# Mutating a nanobody against a ribosome silencing factor

A tryptophan on a β-strand is the landmark of this site on the ribosome silencing factor of Marasmitruncus massiliensis. Charged residues and a methionine lie nearby, along with a helical stretch bearing a neighboring phenylalanine and tyrosine. The binder is a 121-residue nanobody (VHH). Every structure and effect on binding described here is computed, not measured.

Target: MNALTAIEKVHAVASMLNNKKAKDITAIEIKDLTTLGDYFIIASGSSSTQVKALCDAVEDGMTSLGFEPLRVEGYQSGMWVVLDYTEIIVHLFYEQTREFYSLERLWADAPKVALKLED

Starting design: QVQLQESGGGLVQPGGSLRLSCAASGRISSSDYSSWFRQAPGKEREFVAVASFADGRIFYADSVQGRFTVSRDDAKNTVYLQMNSLKPEDTAVYYCAIERVIGGVPIKTYWGQGTQVTVSS

In silico complex, binder last:
Amino acid sequence: MNALTAIEKVHAVASMLNNKKAKDITAIEIKDLTTLGDYFIIASGSSSTQVKALCDAVEDGMTSLGFEPLRVEGYQSGMWVVLDYTEIIVHLFYEQTREFYSLERLWADAPKVALKLED
Amino acid sequence: QVQLQESGGGLVQPGGSLRLSCAASGRISSSDYSSWFRQAPGKEREFVAVASFADGRIFYADSVQGRFTVSRDDAKNTVYLQMNSLKPEDTAVYYCAIERVIGGVPIKTYWGQGTQVTVSS
Repeated sequence: MNALTAIEKVHAVASMLNNKKAKDITAIEIKDLTTLGDYFIIASGSSSTQVKALCDAVEDGMTSLGFEPLRVEGYQSGMWVVLDYTEIIVHLFYEQTREFYSLERLWADAPKVALKLED
Repeated sequence: QVQLQESGGGLVQPGGSLRLSCAASGRISSSDYSSWFRQAPGKEREFVAVASFADGRIFYADSVQGRFTVSRDDAKNTVYLQMNSLKPEDTAVYYCAIERVIGGVPIKTYWGQGTQVTVSS
């Protein structure tokens, strides 16, 4: 159960988000650019309520795989929620503020991870 | 590390104005964000506005766009919310917040204790 690699966790989280109809799911590799972690996974919800629901889904799915987050930040606001799983960091945005926060512009040089997501 | 105190709330008639203040003690970084939220009785805390300390960009919730204005006084370490054309639906406890961001990742949110705004005749 705890034998998953960081990239396998990225694909698992991306699938959990896709199953809950998250928008614009993107993963980027940051391990050569920072010490914060190895990957960001970034997605949007259409409302603060959906962002919280996406956070709950990731937490539940990761707990089922044997992983607990080091921390969860921003849940109460539902505007920018972060789940820190050490080597992977999940960013969940309310879609209307995603461009405002500009996270992806800050990390524009990071390689993207190819995701294969089912309808 | 950062303590926030809202003030300026009160009772006001529909169409009226109030200015809320959020006085911060402690260090605020240029990579941080300031924001305003509100919570009406029996409802979840609702986003009102967010501003970047780095470049001064501001984003408003649709429900307040054009009526509310965020500003700040860096010398006083204070953020303001000017509320105009107030409606009964704006009645809530208003909270200011500072999002501490390091390396493009929010690591902590500091919240004030809130100030009551009541809009009624």

Numbering is sequential along each chain and follows no antibody scheme. At the start, the binder's CDR1 and CDR2 cover target Phe100 and Tyr101, while CDR3 lies across target Phe40, Arg71, Trp80 and Val82. The framework meets target Lys52, Ser77 and Met79. Each mutant is built on, and compared with, the best design so far, called the working design.

## 1. G103R

Binder Gly103, in CDR3, only grazes target Leu36, Leu106 and Trp107. With G103R, predicted binding holds steady. The arginine rests on target Trp107 and hydrogen-bonds to the backbone of target Leu33. Ordering a long, flexible side chain may cost as much as these contacts return. Gly103 stays.

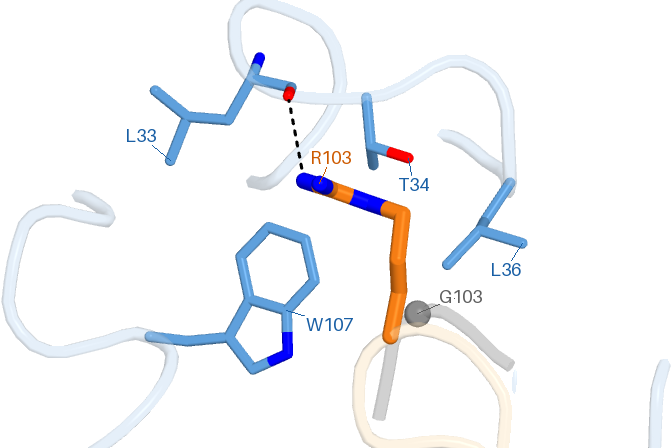
G103R near target Leu33, Leu36 and Trp107, with the old side chain in gray, the new one in orange and target residues in blue. Each close-up shows one of several predicted models, with close polar atoms joined by dashes; the description keeps to bonds found in a majority of the models.

## 2. F59E

Binder Phe59, in CDR2, lies against target Gln96, Thr97 and Phe100. The F59E mutant's modelled grip is looser than before. Of those partners, glutamate keeps only Phe100, and new contacts by binder Val50 and Tyr60 do not compensate. A broad ring probably covers this helical surface better than a carboxylate that prefers water. The mutation is dropped.

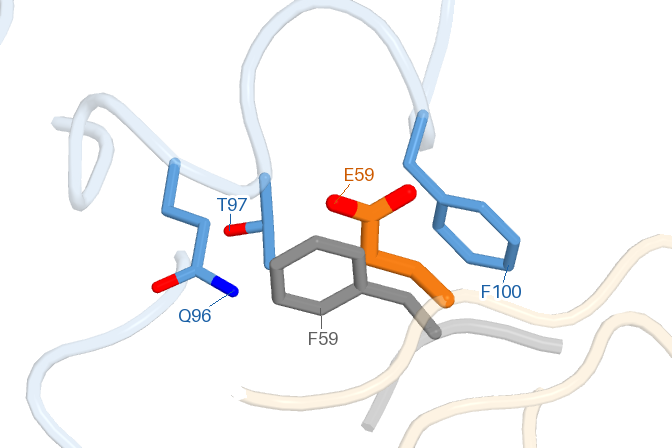
F59E with target Gln96, Thr97 and Phe100.

## 3. A51G

Binder Ala51, in CDR2, brushes target Phe100. A51G is predicted to be on par with the working design. Glycine makes the same faint contact, suggesting that the methyl group adds little to the interface. The working design is unchanged.

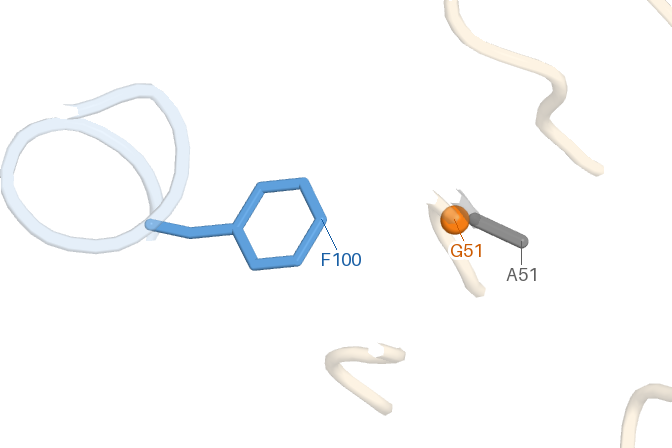
A51G beside target Phe100.

## 4. T109Y

Binder Thr109, in CDR3, has only a glancing contact with target Glu73. The expected effect of T109Y on affinity is beneficial. Tyrosine settles against target Gly74 and Ser77 and hydrogen-bonds to the backbone of target Trp80, while binder Val105 gains contact with target His91. The ring seems to fill space that threonine cannot reach, and glycine's lack of a side chain allows close approach. T109Y enters the working design.

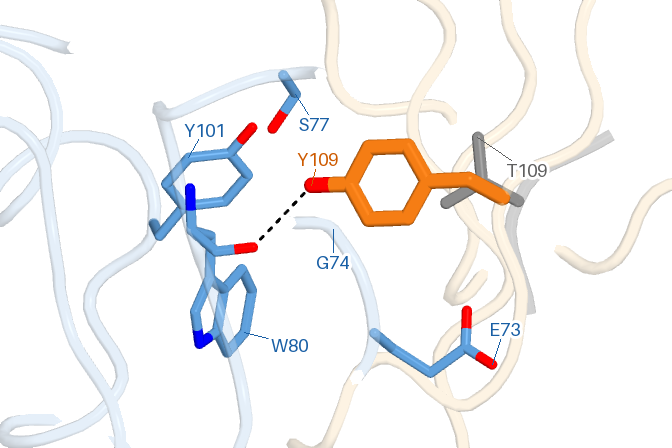
T109Y with target Glu73, Gly74, Ser77 and Trp80.

## 5. R57M and E99W

Binder Arg57, in CDR2, leans on target Phe100 and hydrogen-bonds to its backbone. Binder Glu99, in CDR3, touches and hydrogen-bonds to target Tyr101. The computed effect of R57M with E99W is strongly unfavorable. Both new side chains still meet their aromatic partners, but both hydrogen bonds are gone. Lost polar bonding or tryptophan's bulk could be responsible, and the pair cannot be separated here. Neither is kept.

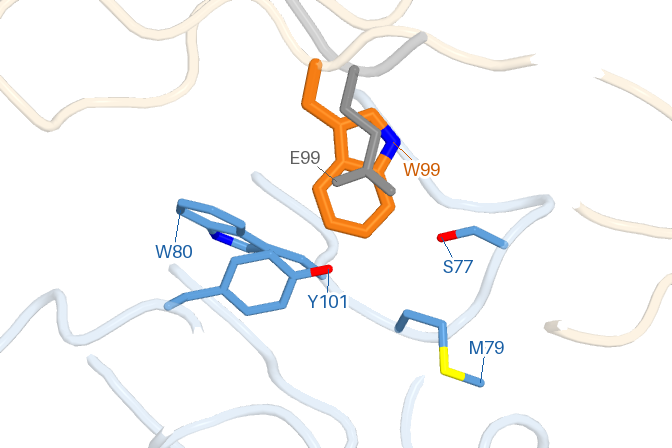
E99W with target Met79, Trp80 and Tyr101.

## 6. Y33E

Binder Tyr33, in CDR1, sits against target Phe100 and Tyr101 and hydrogen-bonds to the Tyr101 backbone. Put simply, Y33E is predicted to make the binder stick far less tightly. The mutant cannot be placed on the target with confidence, so its contacts are uncertain. A charge is plausibly a poor substitute for a ring against two aromatic side chains. Tyr33 remains.

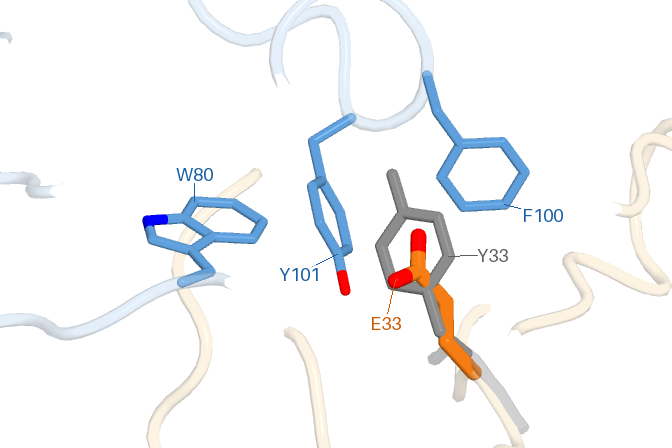
Y33E with target Trp80, Phe100 and Tyr101.

## 7. I107V and Y109R

In CDR3, binder Ile107 rests on target Arg71, while Tyr109 covers target Gly74 and Ser77 and bonds to the Trp80 backbone. With I107V and Y109R, predicted binding weakens sharply. Valine only skims target Arg71 and Glu73. Arginine hydrogen-bonds to Ser77 without reproducing the ring's packing, and binder Glu99 stops packing against target Tyr101. Either mutation could contribute, and both are discarded.

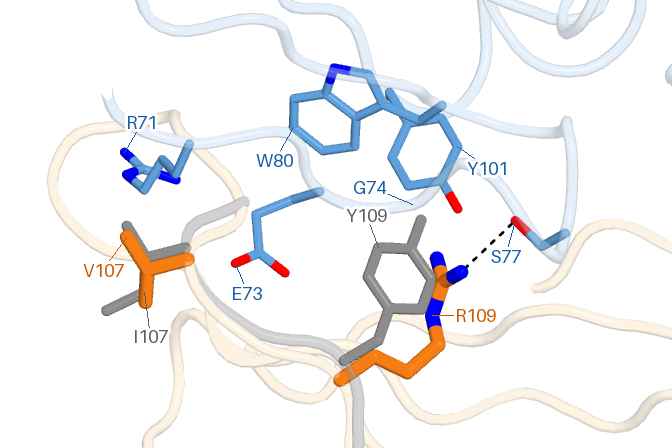
I107V and Y109R with target Arg71, Glu73, Gly74, Ser77 and Trp80.

## 8. S35A and Y109R

Binder Ser35, in CDR1, has no lasting target contact, while Tyr109 lies on target Gly74 and Ser77. The modelled grip of the S35A and Y109R mutant is much looser than before. Ala35 makes no stable contact either, and Arg109 merely brushes target Glu73, Gly74 and Trp80. Binder Phe37 and Trp111 also lose their hold on target Met79 and Ser77, respectively. Suspicion falls on Y109R, shared with the previous mutant, though neither isolates it. The working design stands.

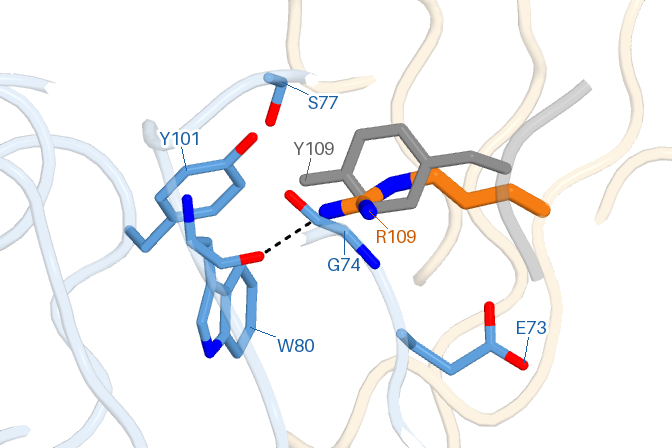
Y109R with target Glu73, Gly74, Ser77 and Trp80.

## 9. S35W

Binder Ser35, which makes no consistent contact with the target, now changes alone. S35W is predicted to bind far more loosely than the working design. Tryptophan reaches target Met79 and Tyr101, but binder Val50 loses contact with Tyr101. The large ring may wedge apart surfaces that already fit, so new contacts need not be a gain. Ser35 is retained.

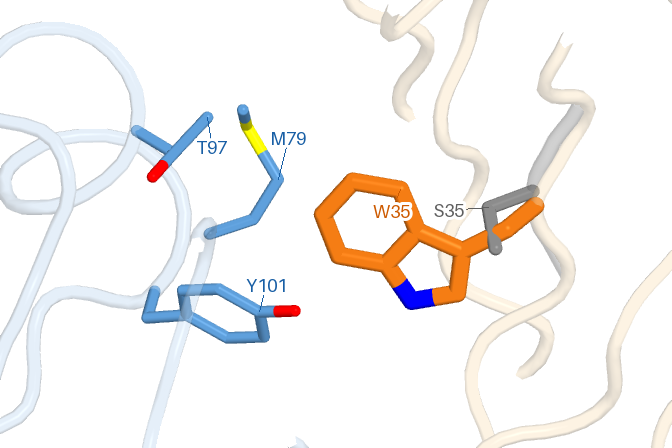
S35W with target Met79, Thr97 and Tyr101.

## 10. V101L

Binder Val101, in CDR3, lightly touches target Trp80. No effect on affinity is expected from V101L. The longer leucine packs more fully against Trp80, but the added contact is apparently too modest to matter. Valine stays.

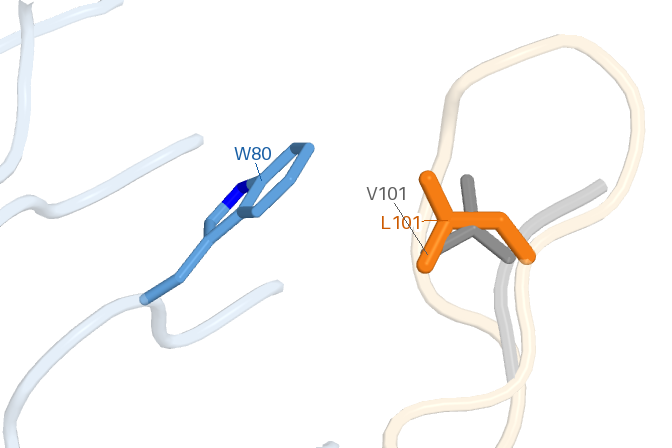
V101L beside target Trp80.

## 11. I107D

Binder Ile107 lies against target Arg71. The computed effect of I107D on binding is neutral. Aspartate only grazes target Arg71 and Glu73, forming no salt bridge. Isoleucine's packing thus looks dispensable in this design, which points further toward Y109R as the cause of the loss in mutant 7. I107D is not carried forward.

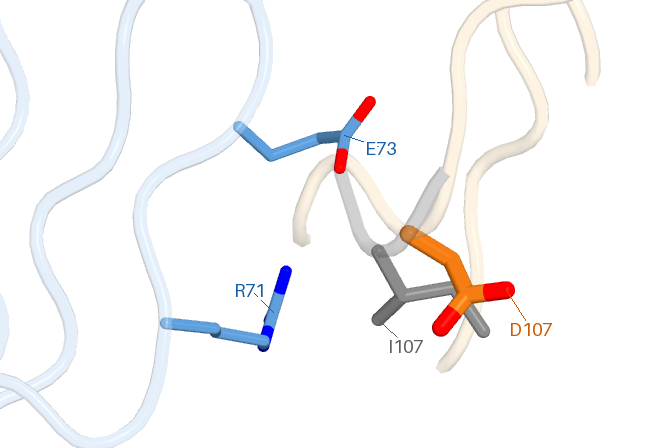
I107D with target Arg71 and Glu73.

## 12. G104L

Binder Gly104, in CDR3, skims target Trp80, His91, Leu103 and Leu106. G104L is predicted to make the binder stick less tightly. Leucine does pack against target Leu106 and Trp107, so side-chain contacts do not explain the loss. The loop may need a backbone shape that glycine adopts more easily. Gly104 remains.

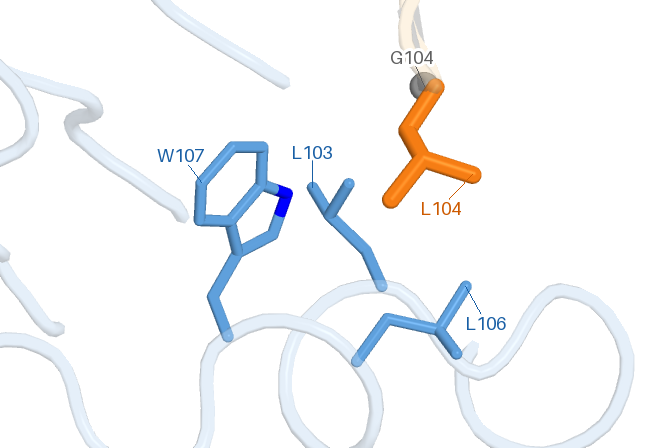
G104L with target Leu103, Leu106 and Trp107.

## 13. Y33A

Binder Tyr33 contacts target Phe100 and Tyr101, with a hydrogen bond to the latter's backbone. With Y33A, predicted binding weakens greatly. Alanine holds no stable contact, and binder Val50 slips off target Tyr101. Because an uncharged replacement also fares badly, losing tyrosine itself is the likely problem both here and in Y33E. The mutation is dropped.

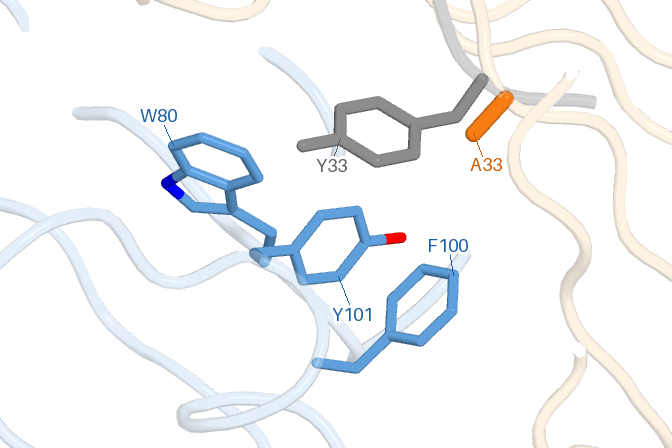
Y33A with target Trp80, Phe100 and Tyr101.

## 14. P106N

Binder Pro106, in CDR3, rests on target Trp80 and Val82, and its backbone hydrogen-bonds to target Arg71. The P106N mutant's modelled grip is tighter than before. Asparagine stays against Trp80 and hydrogen-bonds to its backbone. Binder Tyr109 trades its own bond to that backbone for one to target Ser77, and binder Val101 closes onto Trp80. Releasing proline's constraint and adding a polar amide may let the loop settle better. P106N joins T109Y in the working design.

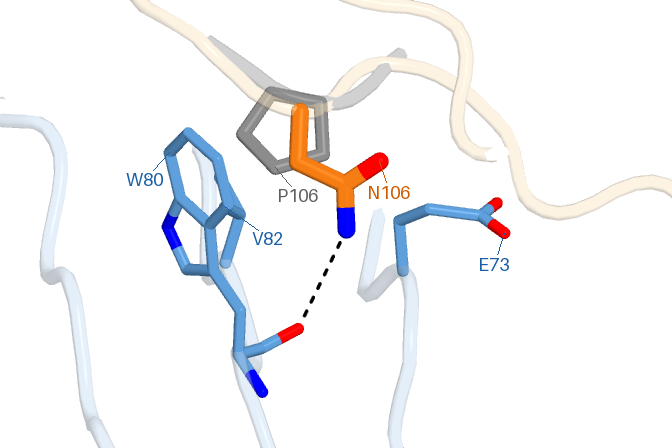
P106N with target Glu73, Trp80 and Val82.

## 15. R57W and I58T

In CDR2, binder Arg57 lies on target Phe100 and bonds to its backbone, while Ile58 just brushes the same residue. R57W with I58T is predicted to bind more loosely than the working design. Tryptophan keeps the packing without the hydrogen bond, and threonine makes no lasting contact. Despite gains elsewhere, binder Phe59 loses target Phe100 and binder Val50 loses target Tyr101. Both mutants lacking Arg57 fare worse, hinting that its bond matters, but each carries a second mutation. The pair is set aside.

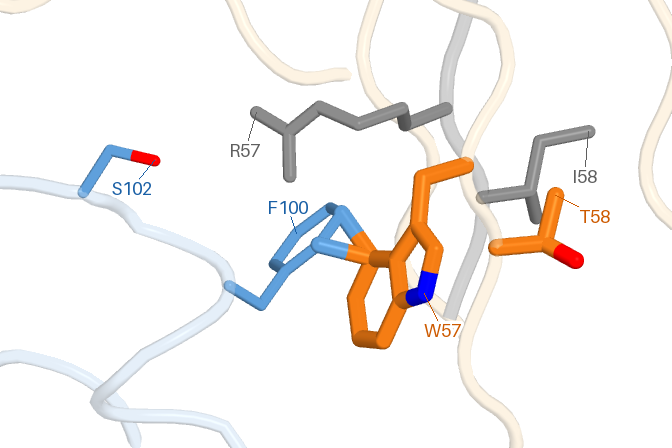
R57W and I58T with target Phe100 and Ser102.

## 16. Y109K

Binder Tyr109 now covers target Gly74 and Ser77, hydrogen-bonds to Ser77, and bonds to target Glu73 through its own backbone. The expected effect of Y109K on affinity is strongly detrimental. Lysine keeps only a hydrogen bond to Ser77. Binder Val105 also loses target Val82, and binder Asn106 loses its bond to the Trp80 backbone. This single mutation echoes the Y109R mutants, suggesting that a flexible, positive chain cannot brace the loop as the ring does. Tyr109 stays.

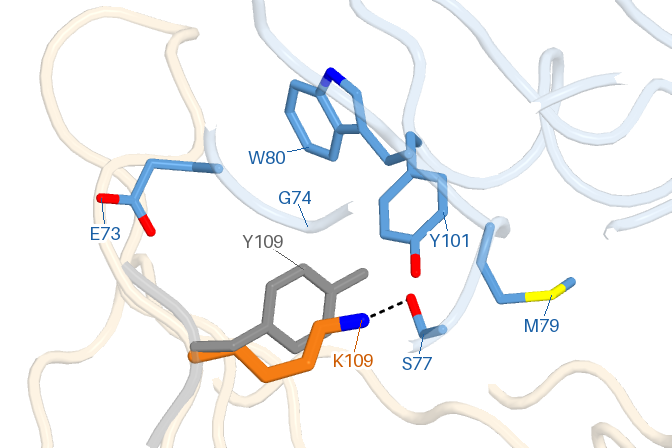
Y109K with target Glu73, Gly74, Ser77 and Trp80.

## 17. E99V and K108R

In CDR3, binder Glu99 touches and hydrogen-bonds to target Tyr101, while Lys108 only grazes target Glu73. The computed effect of E99V with K108R is favorable. Valine makes only faint contact with target Trp80 and Tyr101, and arginine forms a salt bridge with Glu73 despite the like charge of target Arg71 nearby. The backbones of binder Gly104 and Val105 gain hydrogen bonds to target Trp107 and His91, respectively, while Asn106 loses its bond to Trp80.

The salt bridge may help, as may removing a charge beside aromatic rings, but neither mutation is tested alone. Glu99's hydrogen bond appears dispensable here. Both mutations enter the working design.

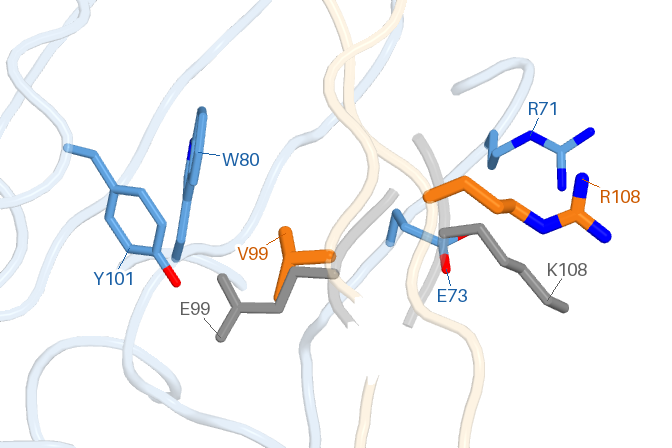
E99V and K108R with target Arg71, Glu73, Trp80 and Tyr101.

## 18. S52A and I107Y

Binder Ser52, in CDR2, brushes target Phe100, while Ile107 now sits against target Glu73, Trp80 and Val82. Together, S52A and I107Y are predicted to make the binder stick much less tightly. Alanine's contact is as faint as serine's. Tyrosine keeps isoleucine's partners and adds hydrogen bonds to target Arg71 and Trp80, but binder Val105 and Asn106 lose theirs to target His91 and Asp84. The larger ring may displace the loop, although S52A cannot be excluded. Neither is kept.

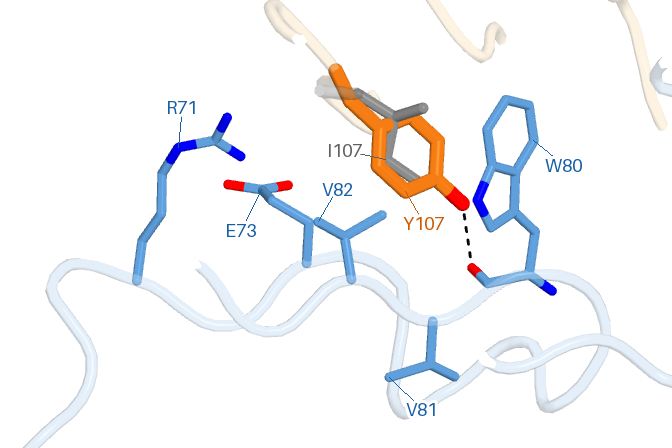
I107Y with target Arg71, Glu73, Trp80 and Val82.

## The final design and what the target favors

The best design is mutant 17, carrying E99V, P106N, K108R and T109Y. It is predicted to bind far better than the starting design, with a confidently modelled interface.

Final design: QVQLQESGGGLVQPGGSLRLSCAASGRISSSDYSSWFRQAPGKEREFVAVASFADGRIFYADSVQGRFTVSRDDAKNTVYLQMNSLKPEDTAVYYCAIVRVIGGVNIRYYWGQGTQVTVSS

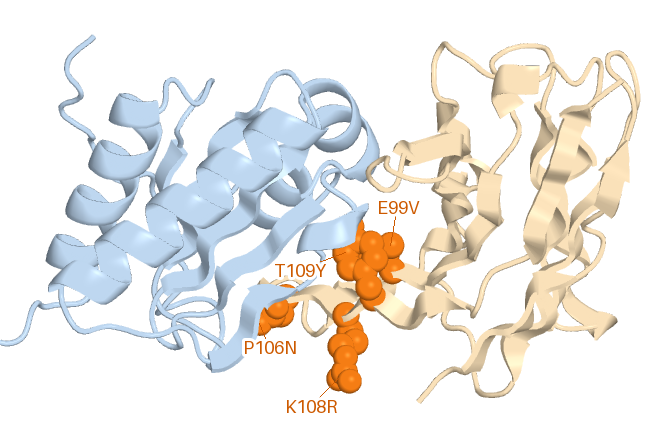
The final complex, with the target in pale blue, the binder in pale orange and side chains that differ from the start as orange spheres.

The predictions favor aromatic cover for the target's helical patch: binder Tyr33 on Phe100 and Tyr101, and binder Phe59 on Gln96, Thr97 and Phe100. Binder Val50 supports this patch, and Arg57 looks worth keeping for its backbone hydrogen bond, on less direct evidence. In the framework, Phe37 and Phe47 cover target Met79 and Glu44 pairs with target Lys52, though none of these is varied.

Around target Trp80, the predictions favor tyrosine at binder position 109, lying over target Gly74 and Ser77, and asparagine over proline at 106, where it ends up bonded to target Asp84. Valine at 99 and arginine at 108, the latter facing target Glu73, are supported only as a pair.

Binder positions 51, 101 and 103 tolerate the changes tried without predicted gain, as does 107 with aspartate. The predictions argue against removing the rings at 33, 59 and 109, and against adding bulk at Ser35, Gly104 and possibly Ile107, even when the larger side chain makes new contacts.